# Shaping a minibinder for 1-phosphofructokinase

The target is 1-phosphofructokinase from Lactobacillales, possibly a single domain of it: MKLESLDQIEKYARELLAKGAQNVIISMAGDGALLVTSEGAYFAKPIKGTVKNSVGAGDSMVAGFTGEFVKSKDAVEAFKWGVACGTATTFSDDLATAEFIKEIYEKVEVEKR

The starting minibinder is: HPPINVIIPNPDEIDEEGWLPVRVVRLEEEEDGIVRVEEYVGRFNVRTGELRLRLRRVSRLRL

This is the structural model for those sequences.
Amino acid sequence: MKLESLDQIEKYARELLAKGAQNVIISMAGDGALLVTSEGAYFAKPIKGTVKNSVGAGDSMVAGFTGEFVKSKDAVEAFKWGVACGTATTFSDDLATAEFIKEIYEKVEVEKR
Amino acid sequence: HPPINVIIPNPDEIDEEGWLPVRVVRLEEEEDGIVRVEEYVGRFNVRTGELRLRLRRVSRLRL
Repeated sequence: MKLESLDQIEKYARELLAKGAQNVIISMAGDGALLVTSEGAYFAKPIKGTVKNSVGAGDSMVAGFTGEFVKSKDAVEAFKWGVACGTATTFSDDLATAEFIKEIYEKVEVEKR
Repeated sequence: HPPINVIIPNPDEIDEEGWLPVRVVRLEEEEDGIVRVEEYVGRFNVRTGELRLRLRRVSRLRL
């Protein structure tokens, strides 16, 4: 996929929905993240910080998203927690703490496209 | 450009032991509008946080 715009990324995500995906989360590292569902596309603005370790950021996003979605069934809230978990992992030398994840969660800004 | 990670969690399919299927697609831009695509299939345990992925396919797309 050519990554010149969020529109192209969203189009790719919608193709995945057509193939059976229910929630598509796209991490663009320092450029933010996108959630696409049947109800719409949501963009999370990048959060500033010092990247220490990007390994496992995707795994952390899955954990944060899934853990919240199973509880609340709110995809946008689950997305905010997923972004917070992945971002906290990126800014940590070791496992991110729950307190640090919550701090980042409070900074997550999501706008519907 | 850093690679993009596409994560496809489907939480409605969580089994009685806490496992849910997950697909991960990693996209890396190459020259001339070509994208390297790595497709993973696997499962994630919502109780333990364990992720098990295996590489299913590597392909290249012109976009």

All structures and binding effects described here are computed, not measured.

## The first strand and nearby loops

Binder loop residue I14 rests against target V70, so what does I14P do? It is predicted to diminish binding, and the starting design remains the reference for comparison. The variant cannot be placed reliably, perhaps because proline restricts the loop and offers less hydrophobic reach.

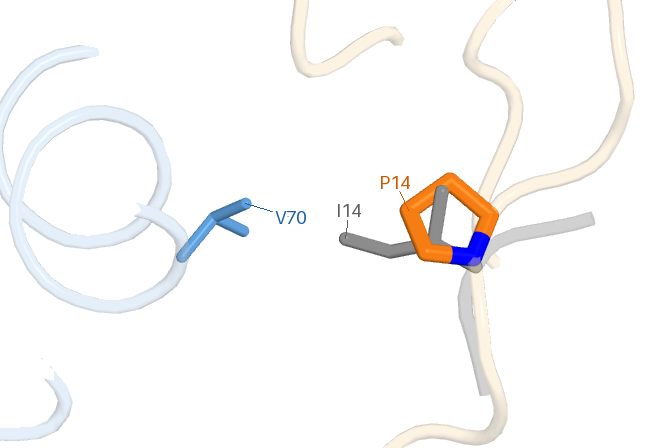
I14P is overlaid on the earlier pose, with the old side chain gray, the new one orange and target V70 blue. Dashes in these pictures mark polar contacts in a single prediction; some don't hold up in repeat predictions, and the text doesn't count them.

What if P9V, at a first-strand position touching target I25 and F65, comes with L63Q, at the binder's tail against target M1? Predicted binding is about unchanged, and neither replacement is kept. Valine, which has the backbone NH that proline lacks, hydrogen-bonds to target N23 and still meets F65, while Q63 has no stable partner. A gain and a loss may be cancelling.

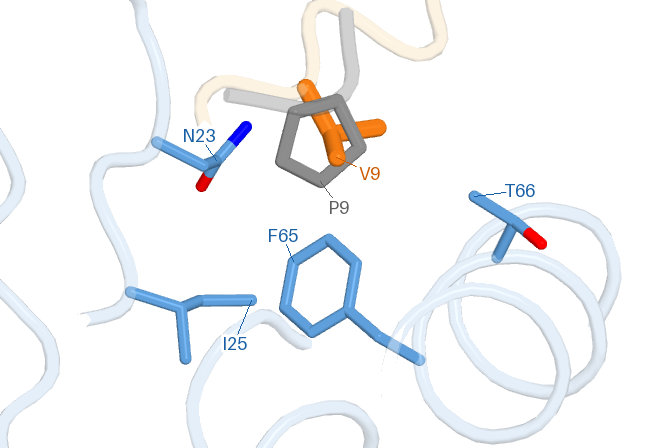
P9V is shown with target N23, I25, F65 and T66.

Binder I8 touches target A21, N10 hydrogen-bonds to the backbone of target Q22, and F44 covers target V62 and A63. How do I8Q, N10S and F44V fare together? The variant is a poorer predicted binder and is dropped. No dependable pose emerges; lost hydrophobic surface is a plausible cause, but this trial cannot single out a replacement.

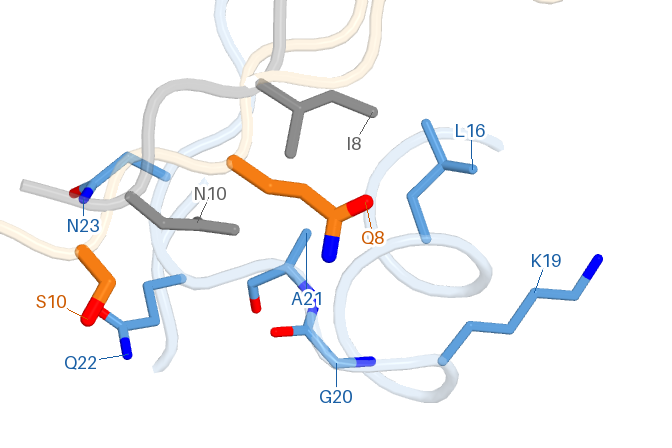
I8Q and N10S are overlaid on the earlier pose near target L16, A21 and Q22.

## The binder's sheet and the target's helices

Binder E29 grazes target K2 and L3, V46 meets target T66, and L51 lies against target D59. What follows from E29M, V46I and L51K? The result is a better predicted binder and becomes the reference. M29 settles against target M1 and L3, I46 contacts target A63, and K51 forms a salt bridge with target D59. Lysine suits an acidic neighbour, although any of the three replacements may contribute.

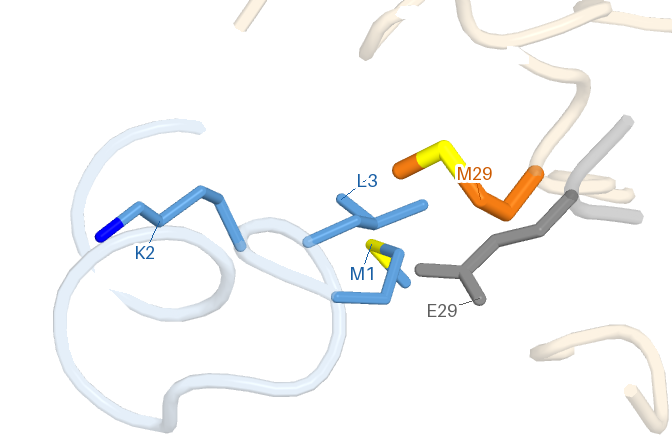
E29M is shown with target M1, K2 and L3.

With I46 against target A63 and K51 paired with target D59, what happens under the reversals I46V and K51L? They are predicted to diminish binding greatly, so the reference stands. The pose shifts, V46 only brushes target V70, and L51 touches target D59 and V62 without a salt bridge. Since M29 is still present, the earlier gain probably depends on I46, K51 or both.

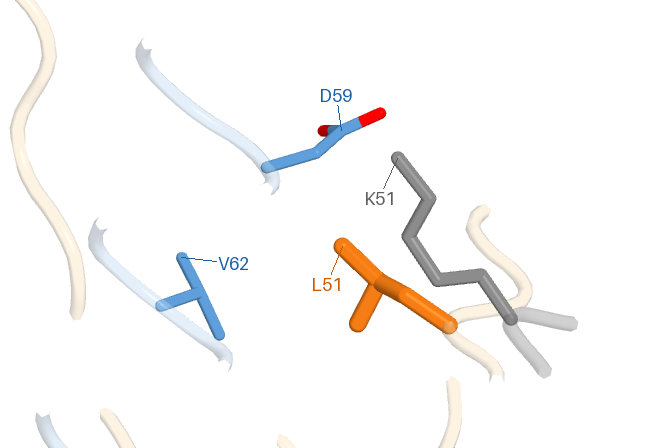
K51L appears near target D59 and V62, with the old binder overlaid on the new pose.

First-strand I4 contacts target I9 and M28, while second-strand V22 scarcely reaches target V62. What do I4K and V22L bring? They make a poorer predicted binder and are discarded. K4 keeps the same partners and L22 now rests on target V62, though binder P9 trades target I25 for N23. A charge among hydrophobic neighbours may be costly, but the contacts leave the cause open.

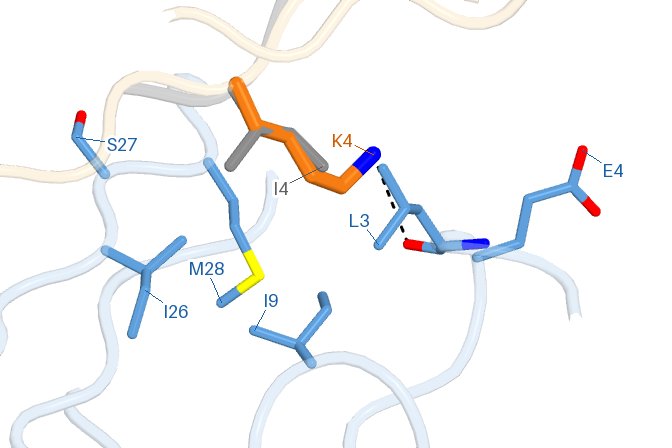
I4K is shown with target residues including I9, I26 and M28.

## The paired strands

Binder P9 still sits against target I25 and F65, so how does P9V do alone? It is predicted to boost binding and enters the reference. V9 makes backbone hydrogen bonds with target N23, and binder P11 gains contact with target F65 and T66. Valine seems to extend the pairing between binder and target strands. The earlier neutral result could reflect either L63Q or the different background.

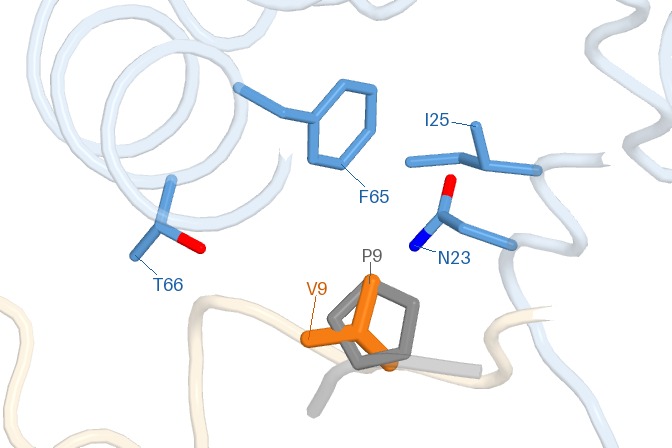
P9V appears beside target N23, I25, F65 and T66.

Binder V6 touches target Y12 and I26, and V9 engages target N23 and F65. What comes of V6Y with V9Q? This is a far poorer predicted binder, and it is set aside. Y6 reaches widely across a target helix and strand, but Q9, although hydrogen-bonded to target N23, loses the backbone pairing and the F65 contact. Those losses may outweigh whatever tyrosine offers.

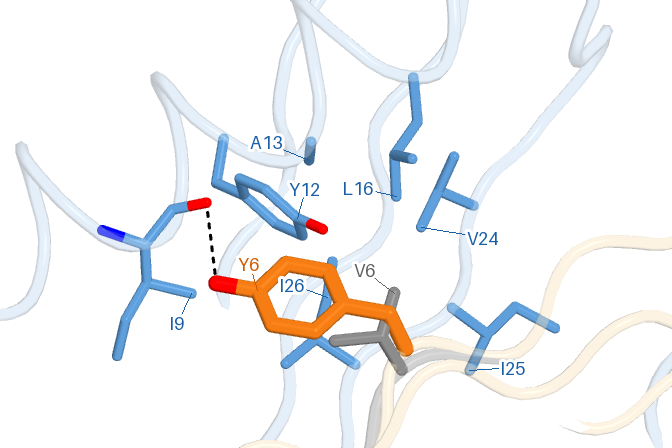
V6Y is shown with target I9, Y12, A13, L16, V24 and I26.

## Along the helix from target D59

Fourth-strand K51 forms the salt bridge to target D59; what does K51L do by itself? Predicted binding is sharply diminished, so lysine stays. The binder adopts another pose, with L51 just grazing target L16. The charge pair probably helps set the orientation, although the starting design reached this site without it.

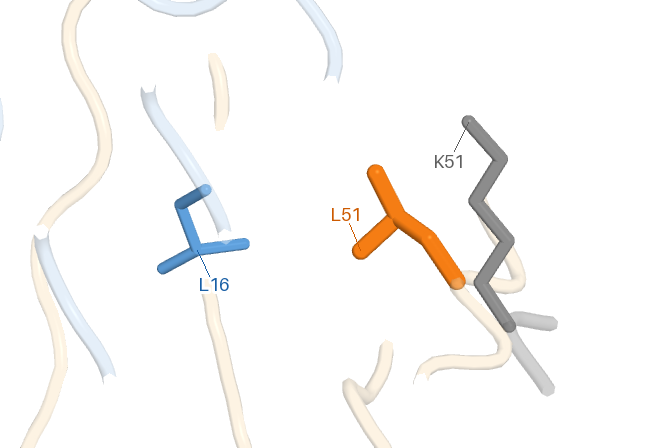
K51L appears near target L16, with the old binder overlaid on the new pose.

Third-strand F44 spans target D59, V62 and A63, and binder V22 lightly touches that same V62. Where do V22A and F44I lead? They yield a much poorer predicted binder, which is not kept. In a different pose, A22 has no lasting contact and I44 only skims target L16. Both side chains shrink, possibly leaving too little bulk against the helix.

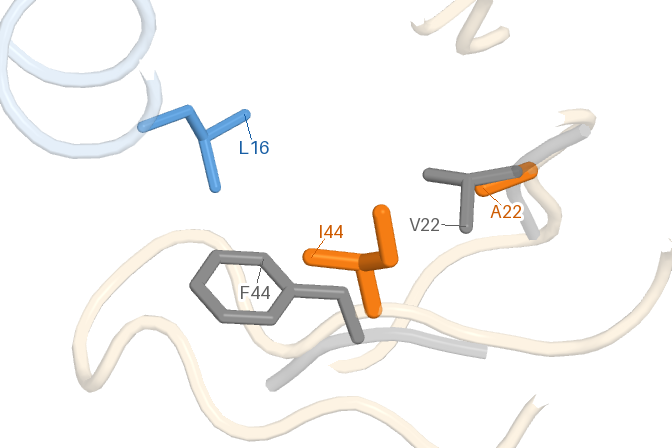
F44I and V22A are shown with target L16, the old binder overlaid on the new pose.

And if F44I, again at the contact with target D59, V62 and A63, is paired with L20Y, where leucine leans on target T66? This pair is predicted to diminish binding severely, and the reference holds. No trustworthy pose is found. Every trial replacing F44 has fared worse, suggesting that its ring matters, though none changes it alone.

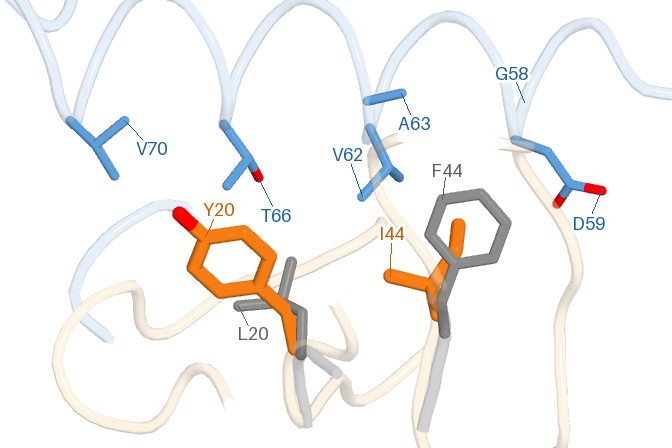
F44I and L20Y are overlaid on the earlier pose near target D59, V62, A63 and T66.

## Where the first strand becomes a loop

Binder I8 nestles against target L16 and A21, so what is the effect of I8T? The variant is a far poorer predicted binder, and isoleucine stays. Its placement is uncertain. Threonine keeps the branched shape that suits a strand but is smaller and polar, so the site likely needs hydrophobic bulk.

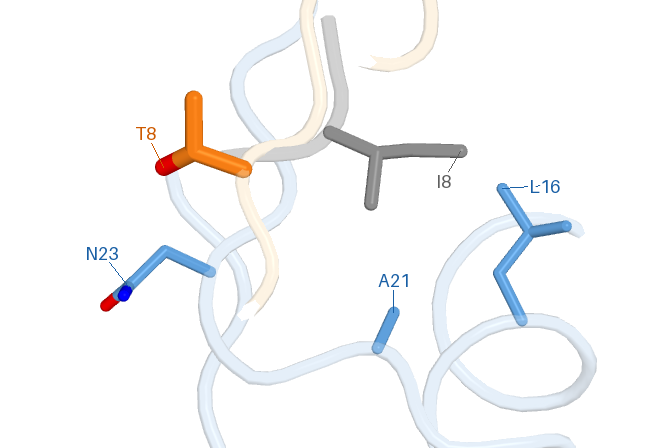
I8T is overlaid on the earlier pose beside target L16, A21 and N23.

What about P11V, where the binder's loop proline meets target F65, T66 and F69? It is predicted to diminish binding greatly and is dropped. The complex has no convincing arrangement. Valine is also nonpolar, so the missing feature may be proline's ring and the bend it imposes.

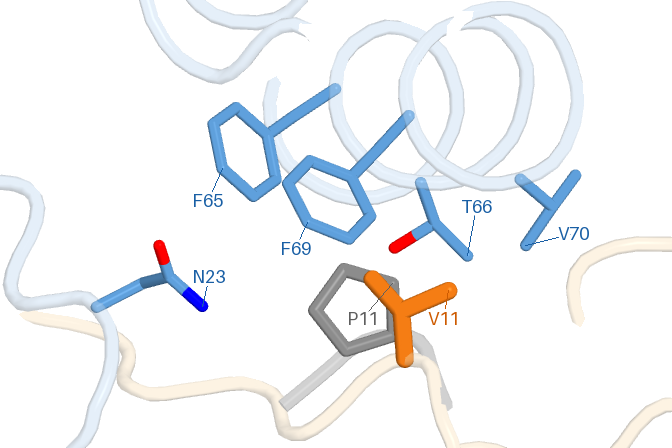
P11V is overlaid on the earlier pose near target F65, T66 and F69.

How does P11Y, putting an aromatic ring at that contact with target F65, T66 and F69, compare with the reference? It too is a much poorer predicted binder, so proline remains. The binder docks differently, with Y11 touching target I9 and pairing backbones with target S27. Extra size apparently cannot substitute for proline's geometry.

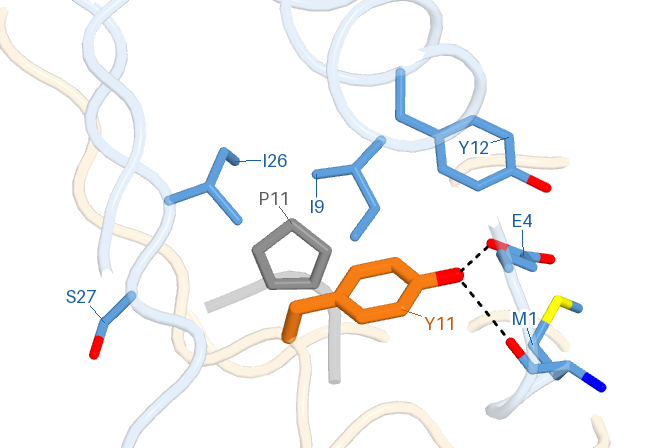
P11Y appears near target I9 and S27, with the old binder overlaid on the new pose.

Binder N10 touches and hydrogen-bonds to target Q22; what happens with the similarly shaped N10D? Predicted binding is heavily diminished, and the reference is unchanged. The pose is different, leaving D10 in faint contact with target S27. Aspartate adds a negative charge and removes a side-chain hydrogen-bond donor, and either could unsettle this loop.

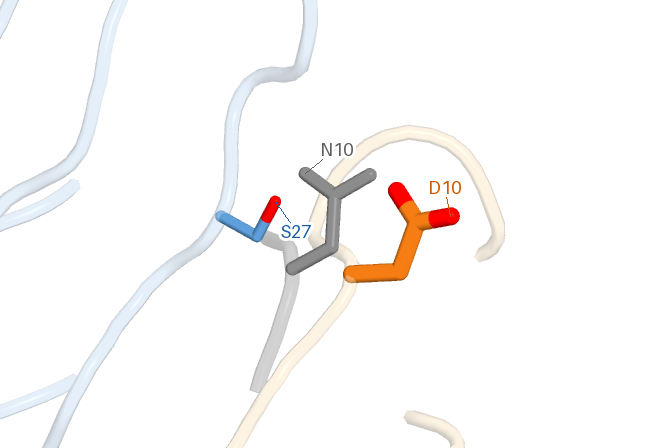
N10D appears near target S27, with the old binder overlaid on the new pose.

## Around target Y12

With binder V6 against target Y12 and I26, and L63 now only skirting target Q8, what do V6Y and L63Q do together? They are predicted to boost binding and are carried forward. Y6 hydrogen-bonds to the backbone of target I9 and contacts target I9, Y12, A13, L16, V24 and I26. Q63 remains peripheral, while binder I4 loses target M28 and binder N5 loses its backbone bond to target S27. Tyrosine filling the space between helix and strand is a plausible explanation, though no trial isolates it. The result also points to V9Q as the likely liability in the earlier pairing.

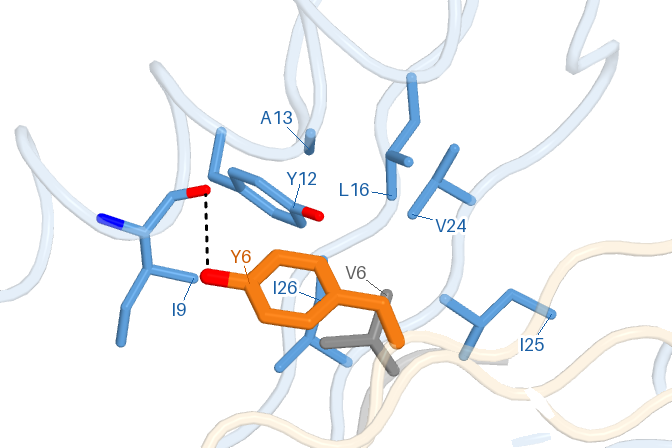
V6Y is shown among target I9, Y12, A13, L16, V24 and I26.

## The whole interface

This last reference is the best overall and a far better predicted binder than the start. Its interface is confidently modelled, and it carries V6Y, P9V, E29M, V46I, L51K and L63Q: HPPINYIIVNPDEIDEEGWLPVRVVRLEMEEDGIVRVEEYVGRFNIRTGEKRLRLRRVSRLRQ

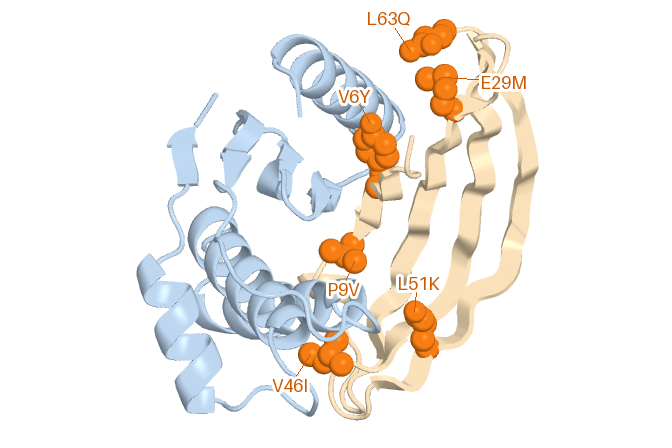
The final complex shows the target in pale blue, the binder in pale orange and the side chains changed from the start as orange spheres.

What does this target want? The predictions favor a binder strand whose backbone pairs with target I25 and N23 through I7 and V9. Along it, they favor hydrophobic I4 and I8 and probably tyrosine at position 6, followed by a neutral amide at 10 and proline at 11.

Against the target helix beginning at D59, they favor positively charged K51 for that aspartate, aromatic F44, and aliphatic L20 and I46. Binder V25 and L27 also touch target Y12, and binder D12 forms a salt bridge with target K73, though these positions are untested.

The predictions argue against polar side chains at binder position 8, a negative charge at 10, proline at 14, and giving up P11 or K51. With less certainty, because the replacements come in combinations, they also disfavor lysine at 4, glutamine at 9 and a smaller side chain at 44.